# Side-chain swaps in a minibinder against the M protein repeat protein of Helicobacter pylori

Target sequence: MFENPSNDTQENSKDAQKKEETLKKVQKENTELNSKITGLSAEKERLERENKNLTTEKDKLNYQLNASQKLSQPNEPKTKRARAKTRSIPKIRKTL

Starting binder sequence: SNDHMSKSDKKIRAIDKKLVKDFSANIKLLLKAMKTLGVSPKTIKAINKDLTKMVKEAKKGNTKKAIAIASKANTDAFAAL

Folding the sequences together gives this model.
């Protein structure tokens, strides 16, 4: 009835309980941190898409502005076209 | 629009720093658990080495590489439990 190696069983059971408690705690905390990481990664992806969309819109507006300047000022070319036949490097530093 | 793009870039850089910090915290949590659960010292040493590499890359400004190292180390550490 009582083949009970209580000394070894008690020590092994106590260690097993501590390990199980540690694993459960770590799994809970790891889940919380991973959820936070996932949320940050999703927000980063959203911001990256927003930046791409803004770059595209900026390029479209610059193209439209350049086309509008041609129609409004056909005889006033940009400084890079300063047909003085200088071979100076074209420098577009002025704000429009 | 330039001001908006600059704000978004600042937000992205802040998120990258936060990700490095959060991955670091997660790896440290797993290292502590690995020691308590009796994981091989060789495995614990390997994960510690990866944590050091990740911090070093982050300090260089290589945050994408740092996050990749951390993600793999996190997976390996959790799998070792």
């Amino acid at each position: 009835m009582f083949e009970n190696p209580s000394n070894d069983t008690q020590e092994n059971s106590k260690d097993a309980q501590k390990k199980e408690e540690t694993l459960k705690k770590v799994q809970k905390e790891n889940t919380e941190l991973n959820s936070k990481i996932t949320g940050l990664s999703a927000e980063k992806e959203r911001l990256e898409r927003e930046n791409k969309n803004l770059t595209t819109e900026k390029d479209k507006l610059n193209y439209q502005l350049n086309a509008s300047q041609k129609l409004s000022q056909p005889n006033e070319p940009k400084t890079k076209r300063a047909r003085a036949k200088t071979r100076s490097i074209p420098k577009i530093r002025k704000t429009l | 629009s330039n001001d908006h793009m600059s704000k978004s870039d600042k937000k992205i850089r802040a998120i990258d720093k936060k990700l490095v910090k959060d991955f670091s915290a997660n790896i440290k949590l797993l290292l502590k658990a690995m020691k308590t659960l009796g994981v091989s010292p060789k495995t614990i040493k390997a994960i510690n080495k990866d944590l050091t590499k990740m911090v070093k890359e982050a300090k260089k400004g290589n945050t994408k590489k740092a996050i990749a190292i951390a993600s793999k180390a996190n997976t390996d550490a959790f799998a070792a439990l």

All structures described here, and all gains, losses and ties in binding, were computed rather than measured.

## 1. D22N

Asp22, in the binder's first helix, formed a salt bridge with target Lys36. Here D22N was predicted to keep binding steady, and the starting design remained the running best. The neutral amide lost the bridge but lay against target Leu33, Lys36 and Ile37, suggesting that the charge pair was dispensable.

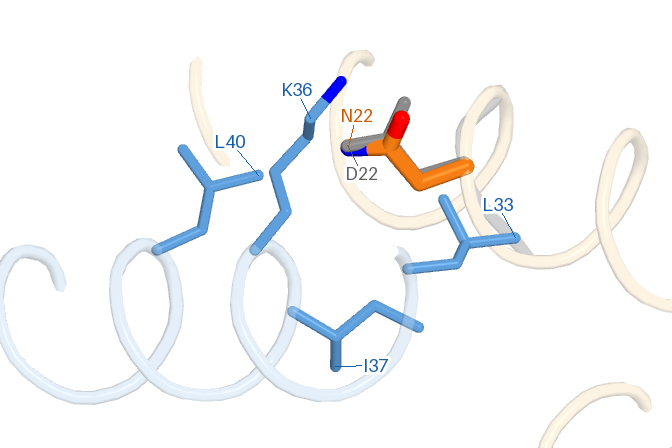
The D22N swap beside target Leu33, Lys36, Ile37 and Leu40, with the old side chain gray, the new one orange and target residues blue. Throughout, dashed lines are the polar contacts of just the one model drawn; the text counts only contacts that most of the models share.

## 2. K11R

Binder Lys11, earlier in that helix, rested against target Leu47. Predicted affinity following K11R turned out unchanged, and the swap was dropped. Arginine kept the contact, probably because both residues offer leucine a long aliphatic stem.

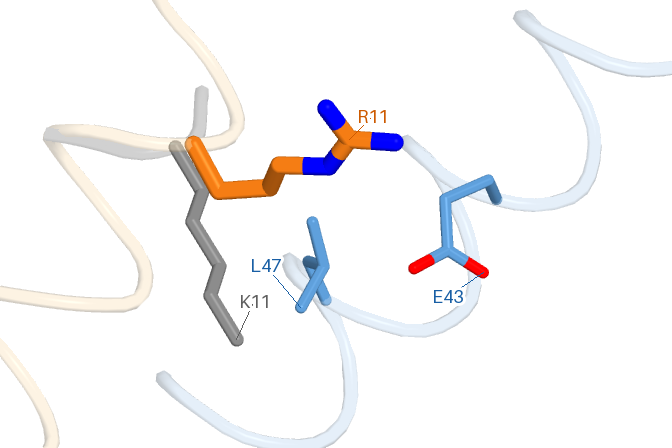
K11R with target Glu43 and Leu47.

## 3. L37M

Binder Leu37, at the far end of the first helix, touched target Lys19. Our model estimated that L37M did not change binding, so leucine stayed. Methionine, also nonpolar but more flexible, met the same lysine and found no new partner.

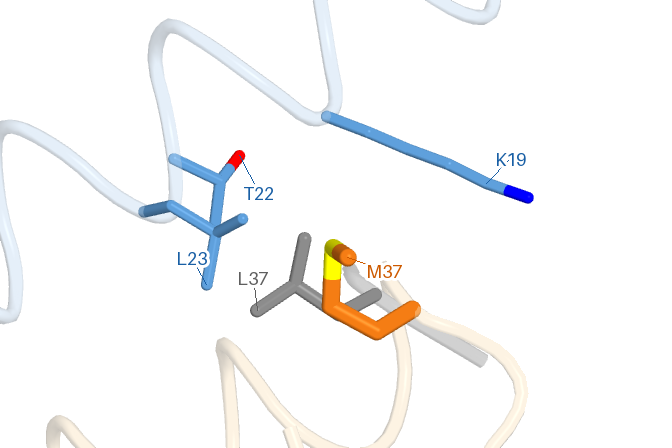
L37M with target Lys19, Thr22 and Leu23.

## 4. N26Q

Midway along the first helix, binder Asn26 hydrogen-bonded to target Asn30 and contacted Leu33. N26Q was a probable improvement against the target and became the running best. Glutamine kept both interactions and added a hydrogen bond to target Asn34, while binder Leu29 gained contact with target Asn30. The extra methylene plausibly placed the amide better between the target's asparagines.

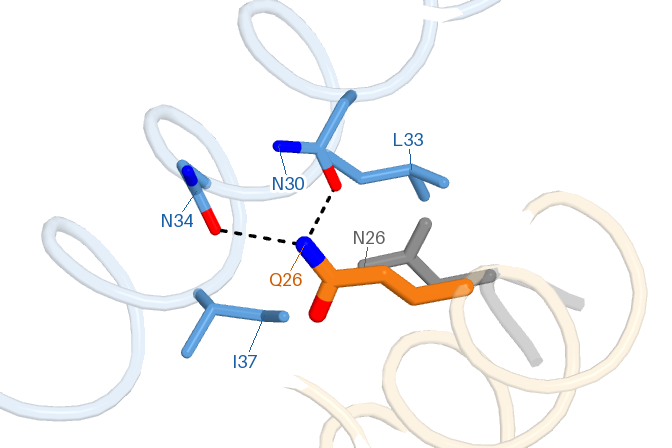
N26Q with target Asn30, Leu33, Asn34 and Ile37.

## 5. D22E, L29R and L37N

In the running best, binder Asp22 now touched target Ile37, Leu29 lay against target Glu29 and Asn30, and Leu37 met target Lys19 and Leu23. Here the three swaps were predicted to lower binding, and they were discarded.

Glu22 and Arg29 formed salt bridges with target Lys36 and Glu29, respectively. However, Asn37 no longer reached target Leu23, and binder Gln26 lost its bond to target Asn34. Exposed charge pairs may have been poor compensation for these losses, though no single swap could be blamed.

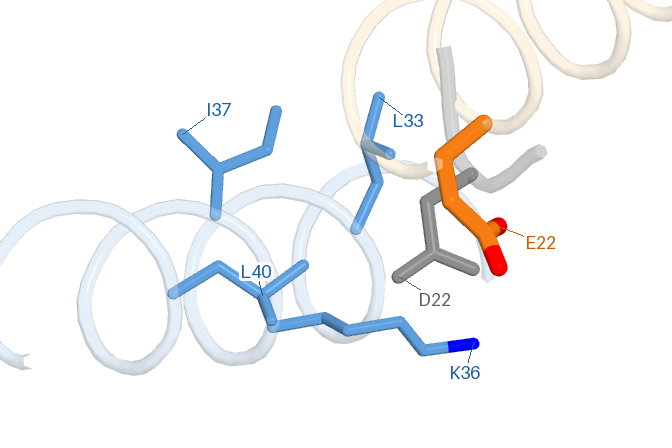
D22E with target Leu33, Lys36, Ile37 and Leu40.

## 6. F23Q

Binder Phe23, in the first helix, leaned on target Ile37. Computed affinity following F23Q turned out about the same, and phenylalanine was retained. Glutamine touched the same isoleucine, so the contact apparently needed no aromatic ring.

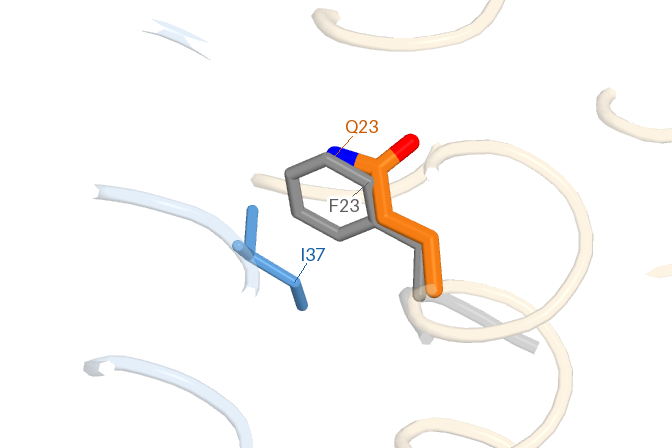
F23Q with target Ile37.

## 7. L37I

Binder Leu37 contacted target Lys19 and Leu23. Our model estimated that L37I left binding as it was, and the swap was not kept. Isoleucine preserved both contacts, and binder His4 gained one with target Glu50. The site seemed indifferent to where the side chain branched.

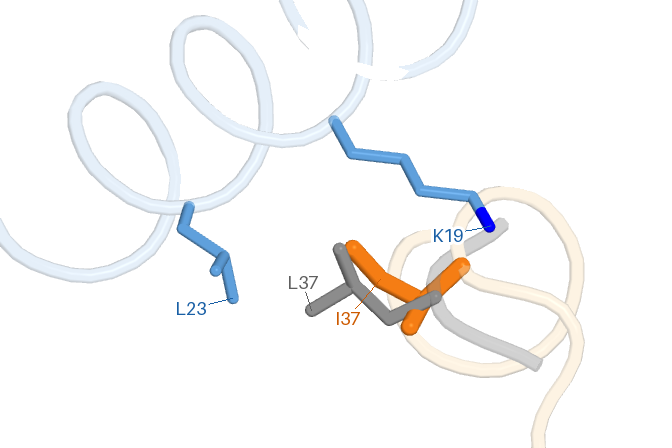
L37I with target Lys19 and Leu23.

## 8. H4V, D22F and F23I

His4, in the binder's N-terminal loop, hydrogen-bonded to target Glu50 and touched Leu54, while binder Asp22 and Phe23 both met target Ile37. The combination was a probable wash and was set aside.

Val4 kept only the leucine contact, Ile23 stayed on target Ile37, and Phe22 spread across target Leu33, Lys36, Ile37 and Leu40. Either the broader packing added little or the other swaps offset it.

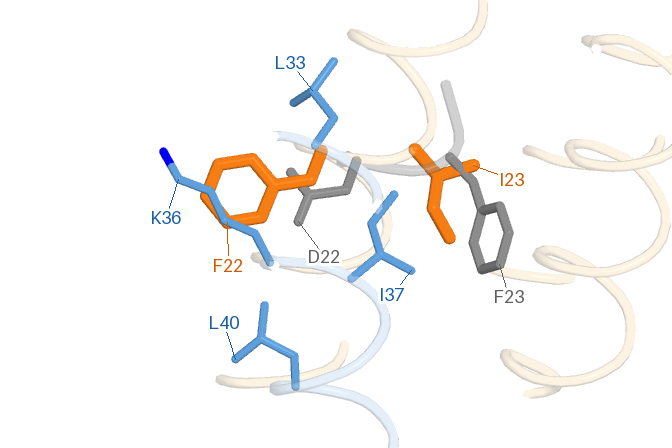
D22F and F23I with target Leu33, Lys36, Ile37 and Leu40.

## 9. M5E, A25V and T36R

Binder Met5, in the loop, rested on target Leu54. In the first helix, Ala25 grazed target Leu33 and Thr36 touched target Thr22. Here the swaps were predicted to hold binding steady, and none was carried forward.

Val25 engaged target Leu33 more fully and Arg36 stayed on target Thr22. Glu5 made no lasting contact, and binder Ser8 lost its hydrogen bond to target Asn51. Small gains and losses may have cancelled.

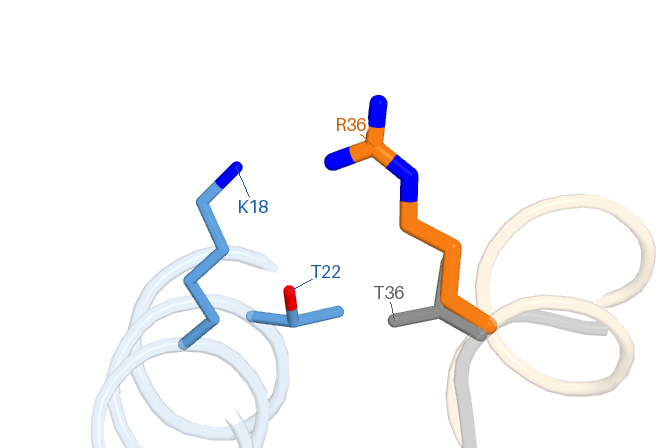
T36R with target Lys18 and Thr22.

## 10. K11F, Q26S and L29Q

Binder Lys11 touched target Leu47, Gln26 bonded to target Asn30 and Asn34, and Leu29 lay against target Glu29 and Asn30. Predicted affinity following these swaps turned out far lower, and the running best stood.

Phe11 kept the leucine contact, but Ser26 retained only its contact with target Leu33, and Gln29 scarcely reached target Glu29. Serine was probably too short to bond to the asparagines. Weakening of this central patch was a likely cause, although the swaps were not separated.

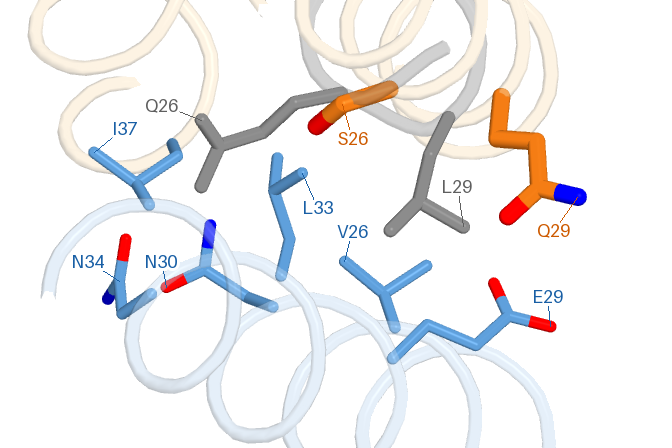
Q26S and L29Q with target Val26, Glu29, Asn30, Leu33, Asn34 and Ile37.

## 11. I15M, L29F and A33D

Along the first helix, binder Ile15 nestled among target Leu40, Glu43 and Lys44, Leu29 met target Glu29 and Asn30, and Ala33 faced target Val26. Our model estimated that the swaps greatly diminished binding, and they were rejected.

The binder could not be placed reliably, so no new contacts could be read. A carboxylate facing valine or a bulky ring at position 29 might have disrupted the fit, but the methionine could not be ruled out.

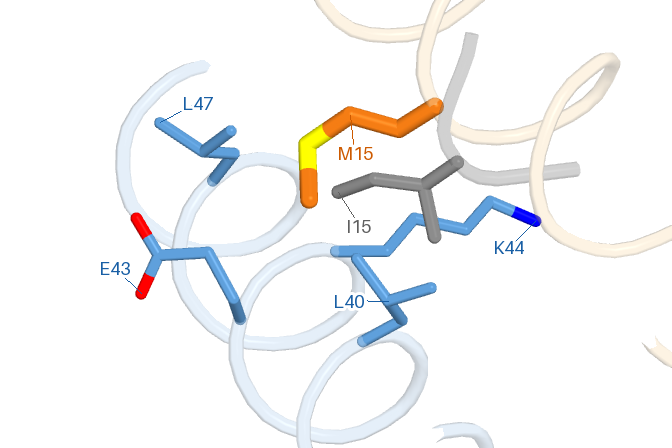
I15M with target Leu40, Glu43, Lys44 and Leu47.

## 12. K11R, I12V and F23Y

Binder Lys11 touched target Leu47, its neighbour Ile12 contacted target Lys44, Leu47 and Glu48, and Phe23 met target Ile37. This set was a probable tie with the running best and was not adopted.

Arg11 gained a salt bridge with target Glu43 but approached the like charge of target Arg46, which may have offset it. The smaller Val12 lost target Glu48, and Tyr23 kept the isoleucine contact.

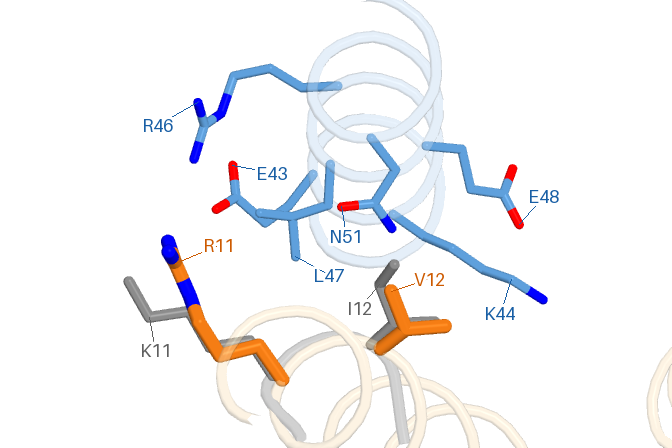
I12V and K11R with target Glu43, Lys44, Arg46, Leu47, Glu48 and Asn51.

## 13. S8P

Binder Ser8, near the start of the first helix, hydrogen-bonded to target Asn51. Here S8P was predicted to leave binding level, and the running best did not change. Proline, often tolerated in a helix's first turn, sat against target Leu47, Glu50, Asn51 and Leu54. Binder Ser6 took over the bond to target Asn51, which may explain the even exchange.

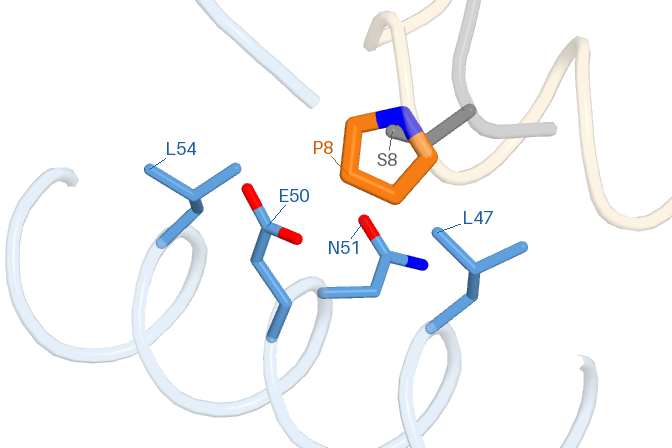
S8P with target Leu47, Glu50, Asn51 and Leu54.

## 14. D9E

Binder Asp9, the next residue along, also hydrogen-bonded to target Asn51. Modelled affinity following D9E turned out unchanged, and aspartate stayed. The longer glutamate only brushed the asparagine, implying that this bond contributed little by itself.

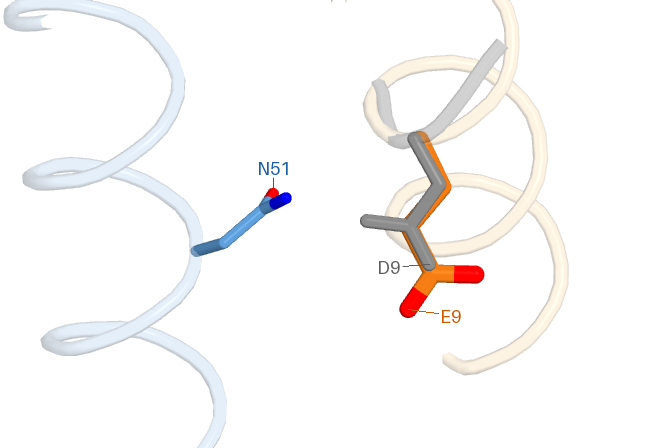
D9E with target Asn51.

## 15. H4L, Q26N and A33K

Binder His4 engaged target Glu50 and Leu54, Gln26 bonded to target Asn30 and Asn34, and Ala33 faced target Val26. Our model estimated that the swaps diminished binding, and they were dropped.

Leu4 lost the hydrogen bond to target Glu50. Lys33 touched target Leu23 and Val26 and bonded to Gln27, while nearby binder Thr36 gained contact with target Lys19 and binder Leu37 lost it. Asn26 reached both target asparagines this time, so those bonds alone could not account for glutamine's earlier advantage. The contacts did not clearly explain the decline.

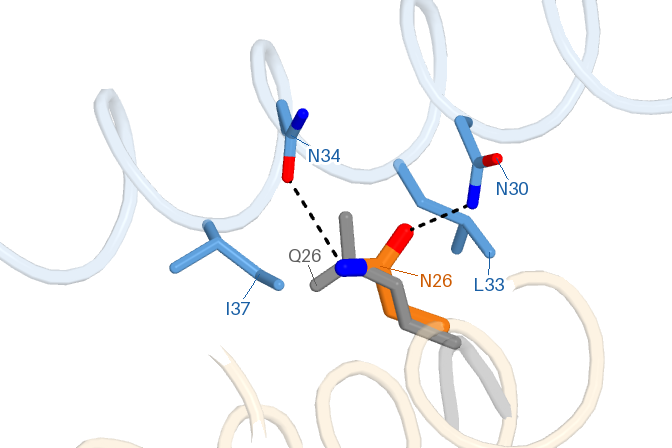
Q26N with target Asn30, Leu33, Asn34 and Ile37.

## 16. S8P, D22L and L30H

Binder Ser8 bonded to target Asn51, Asp22 touched target Ile37, and Leu30, also in the first helix, made only glancing contact with target Val26 and Asn30. Together the swaps were a probable improvement, and this design became the running best.

Pro8 and Ser6 repeated the arrangement of design 13. Leu22 lay against target Lys36 and Ile37, and His30 hydrogen-bonded to target Asn30. Binder Phe78 and Leu81 gained contact with target Val26, whereas binder Ala33 lost it and Leu29 left target Asn30. Since S8P alone had been neutral, the nonpolar leucine or the new histidine bond may have mattered more, but neither was tested alone.

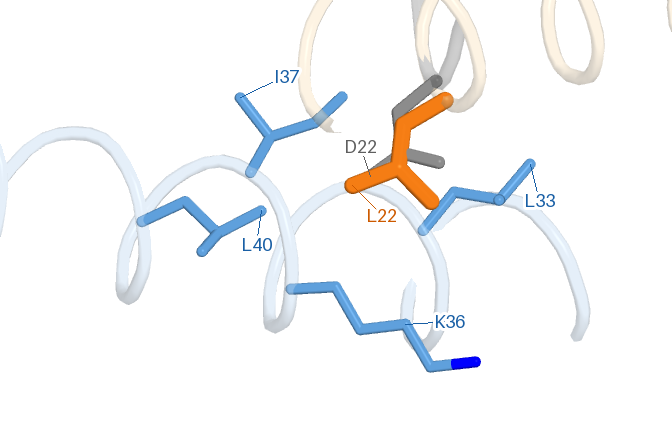
D22L with target Leu33, Lys36, Ile37 and Leu40.

## 17. D9N

Binder Asp9 still hydrogen-bonded to target Asn51. Here D9N was predicted to keep binding steady, and it was not retained. Asparagine preserved the bond, which evidently required no charge. Binder Ser6 lost its own bond to that residue, and Pro8 lost target Leu47 and Leu54, without apparent cost.

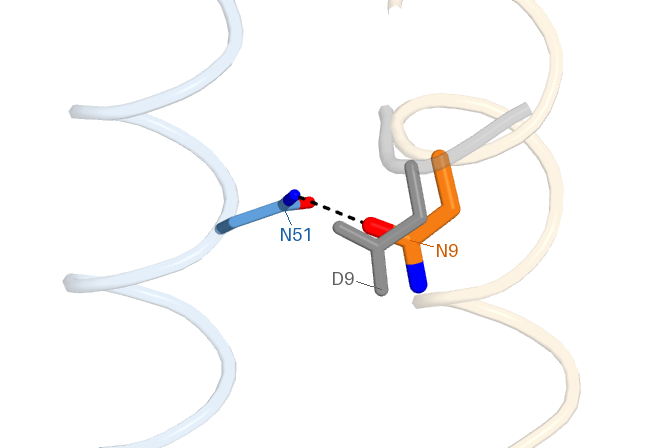
D9N with target Asn51.

## 18. S6R, I12M and K32R

Binder Ser6, in the loop, bonded to target Asn51. In the first helix, Ile12 contacted target Lys44, Leu47 and Glu48, and Lys32 sat near the like-charged target Lys25. Expected affinity following these swaps turned out unchanged, and the running best was kept.

Arg6 bonded to target Thr55 and the backbone of Asn51, and touched Leu54. Met12 additionally reached target Asn51, while Arg32 avoided target Lys25 and skimmed Glu29. The contacts did not reveal why these additions brought no gain.

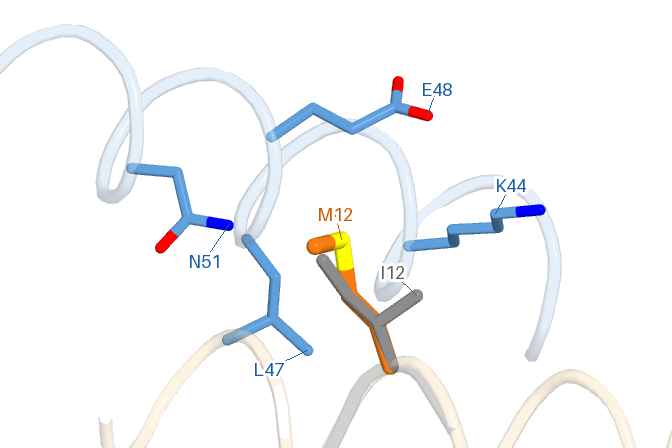
I12M with target Lys44, Leu47, Glu48 and Asn51.

## What the target wants from a binder

Design 16 was the best overall. It carried S8P, D22L, N26Q and L30H, had a confidently modelled interface, and was predicted to bind far better than the start.

Final binder sequence: SNDHMSKPDKKIRAIDKKLVKLFSAQIKLHLKAMKTLGVSPKTIKAINKDLTKMVKEAKKGNTKKAIAIASKANTDAFAAL

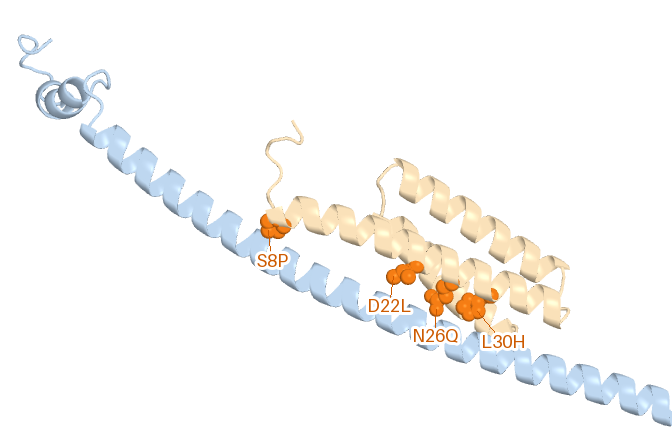
The final complex, with the target pale blue, the binder pale orange and side chains that differ from the start shown as orange spheres.

The predictions favored a long binder helix laid along the target's helical stretch from Lys19 to Leu54. At its centre they favored glutamine at binder position 26, bonding to target Asn30 and Asn34, the only swap that helped alone. Histidine at 30 and leucine at 22 belonged to the best design, but shared the credit.

Nonpolar side chains carried much of the remaining modelled interface. Binder Ile12, Ile15 and Leu19 covered the target from Ile37 to Glu48, and Leu29, Leu37, Phe78 and Leu81 covered it from Lys19 to Glu29. Binder Asp16 supplied a salt bridge to target Lys44, although positions 16, 19, 78 and 81 were never varied. Positions 9, 11 and 23 and the N-terminal loop tolerated substitution, and position 37 accepted other aliphatic residues.

The predictions argued against shortening binder residue 26, replacing Leu29 or placing a charge at position 33. Each appeared only in designs expected to bind worse, though always alongside other swaps. Designs that added salt bridges showed no predicted gain, so the models favored preserving the nonpolar contacts and securing hydrogen bonds around target Asn30.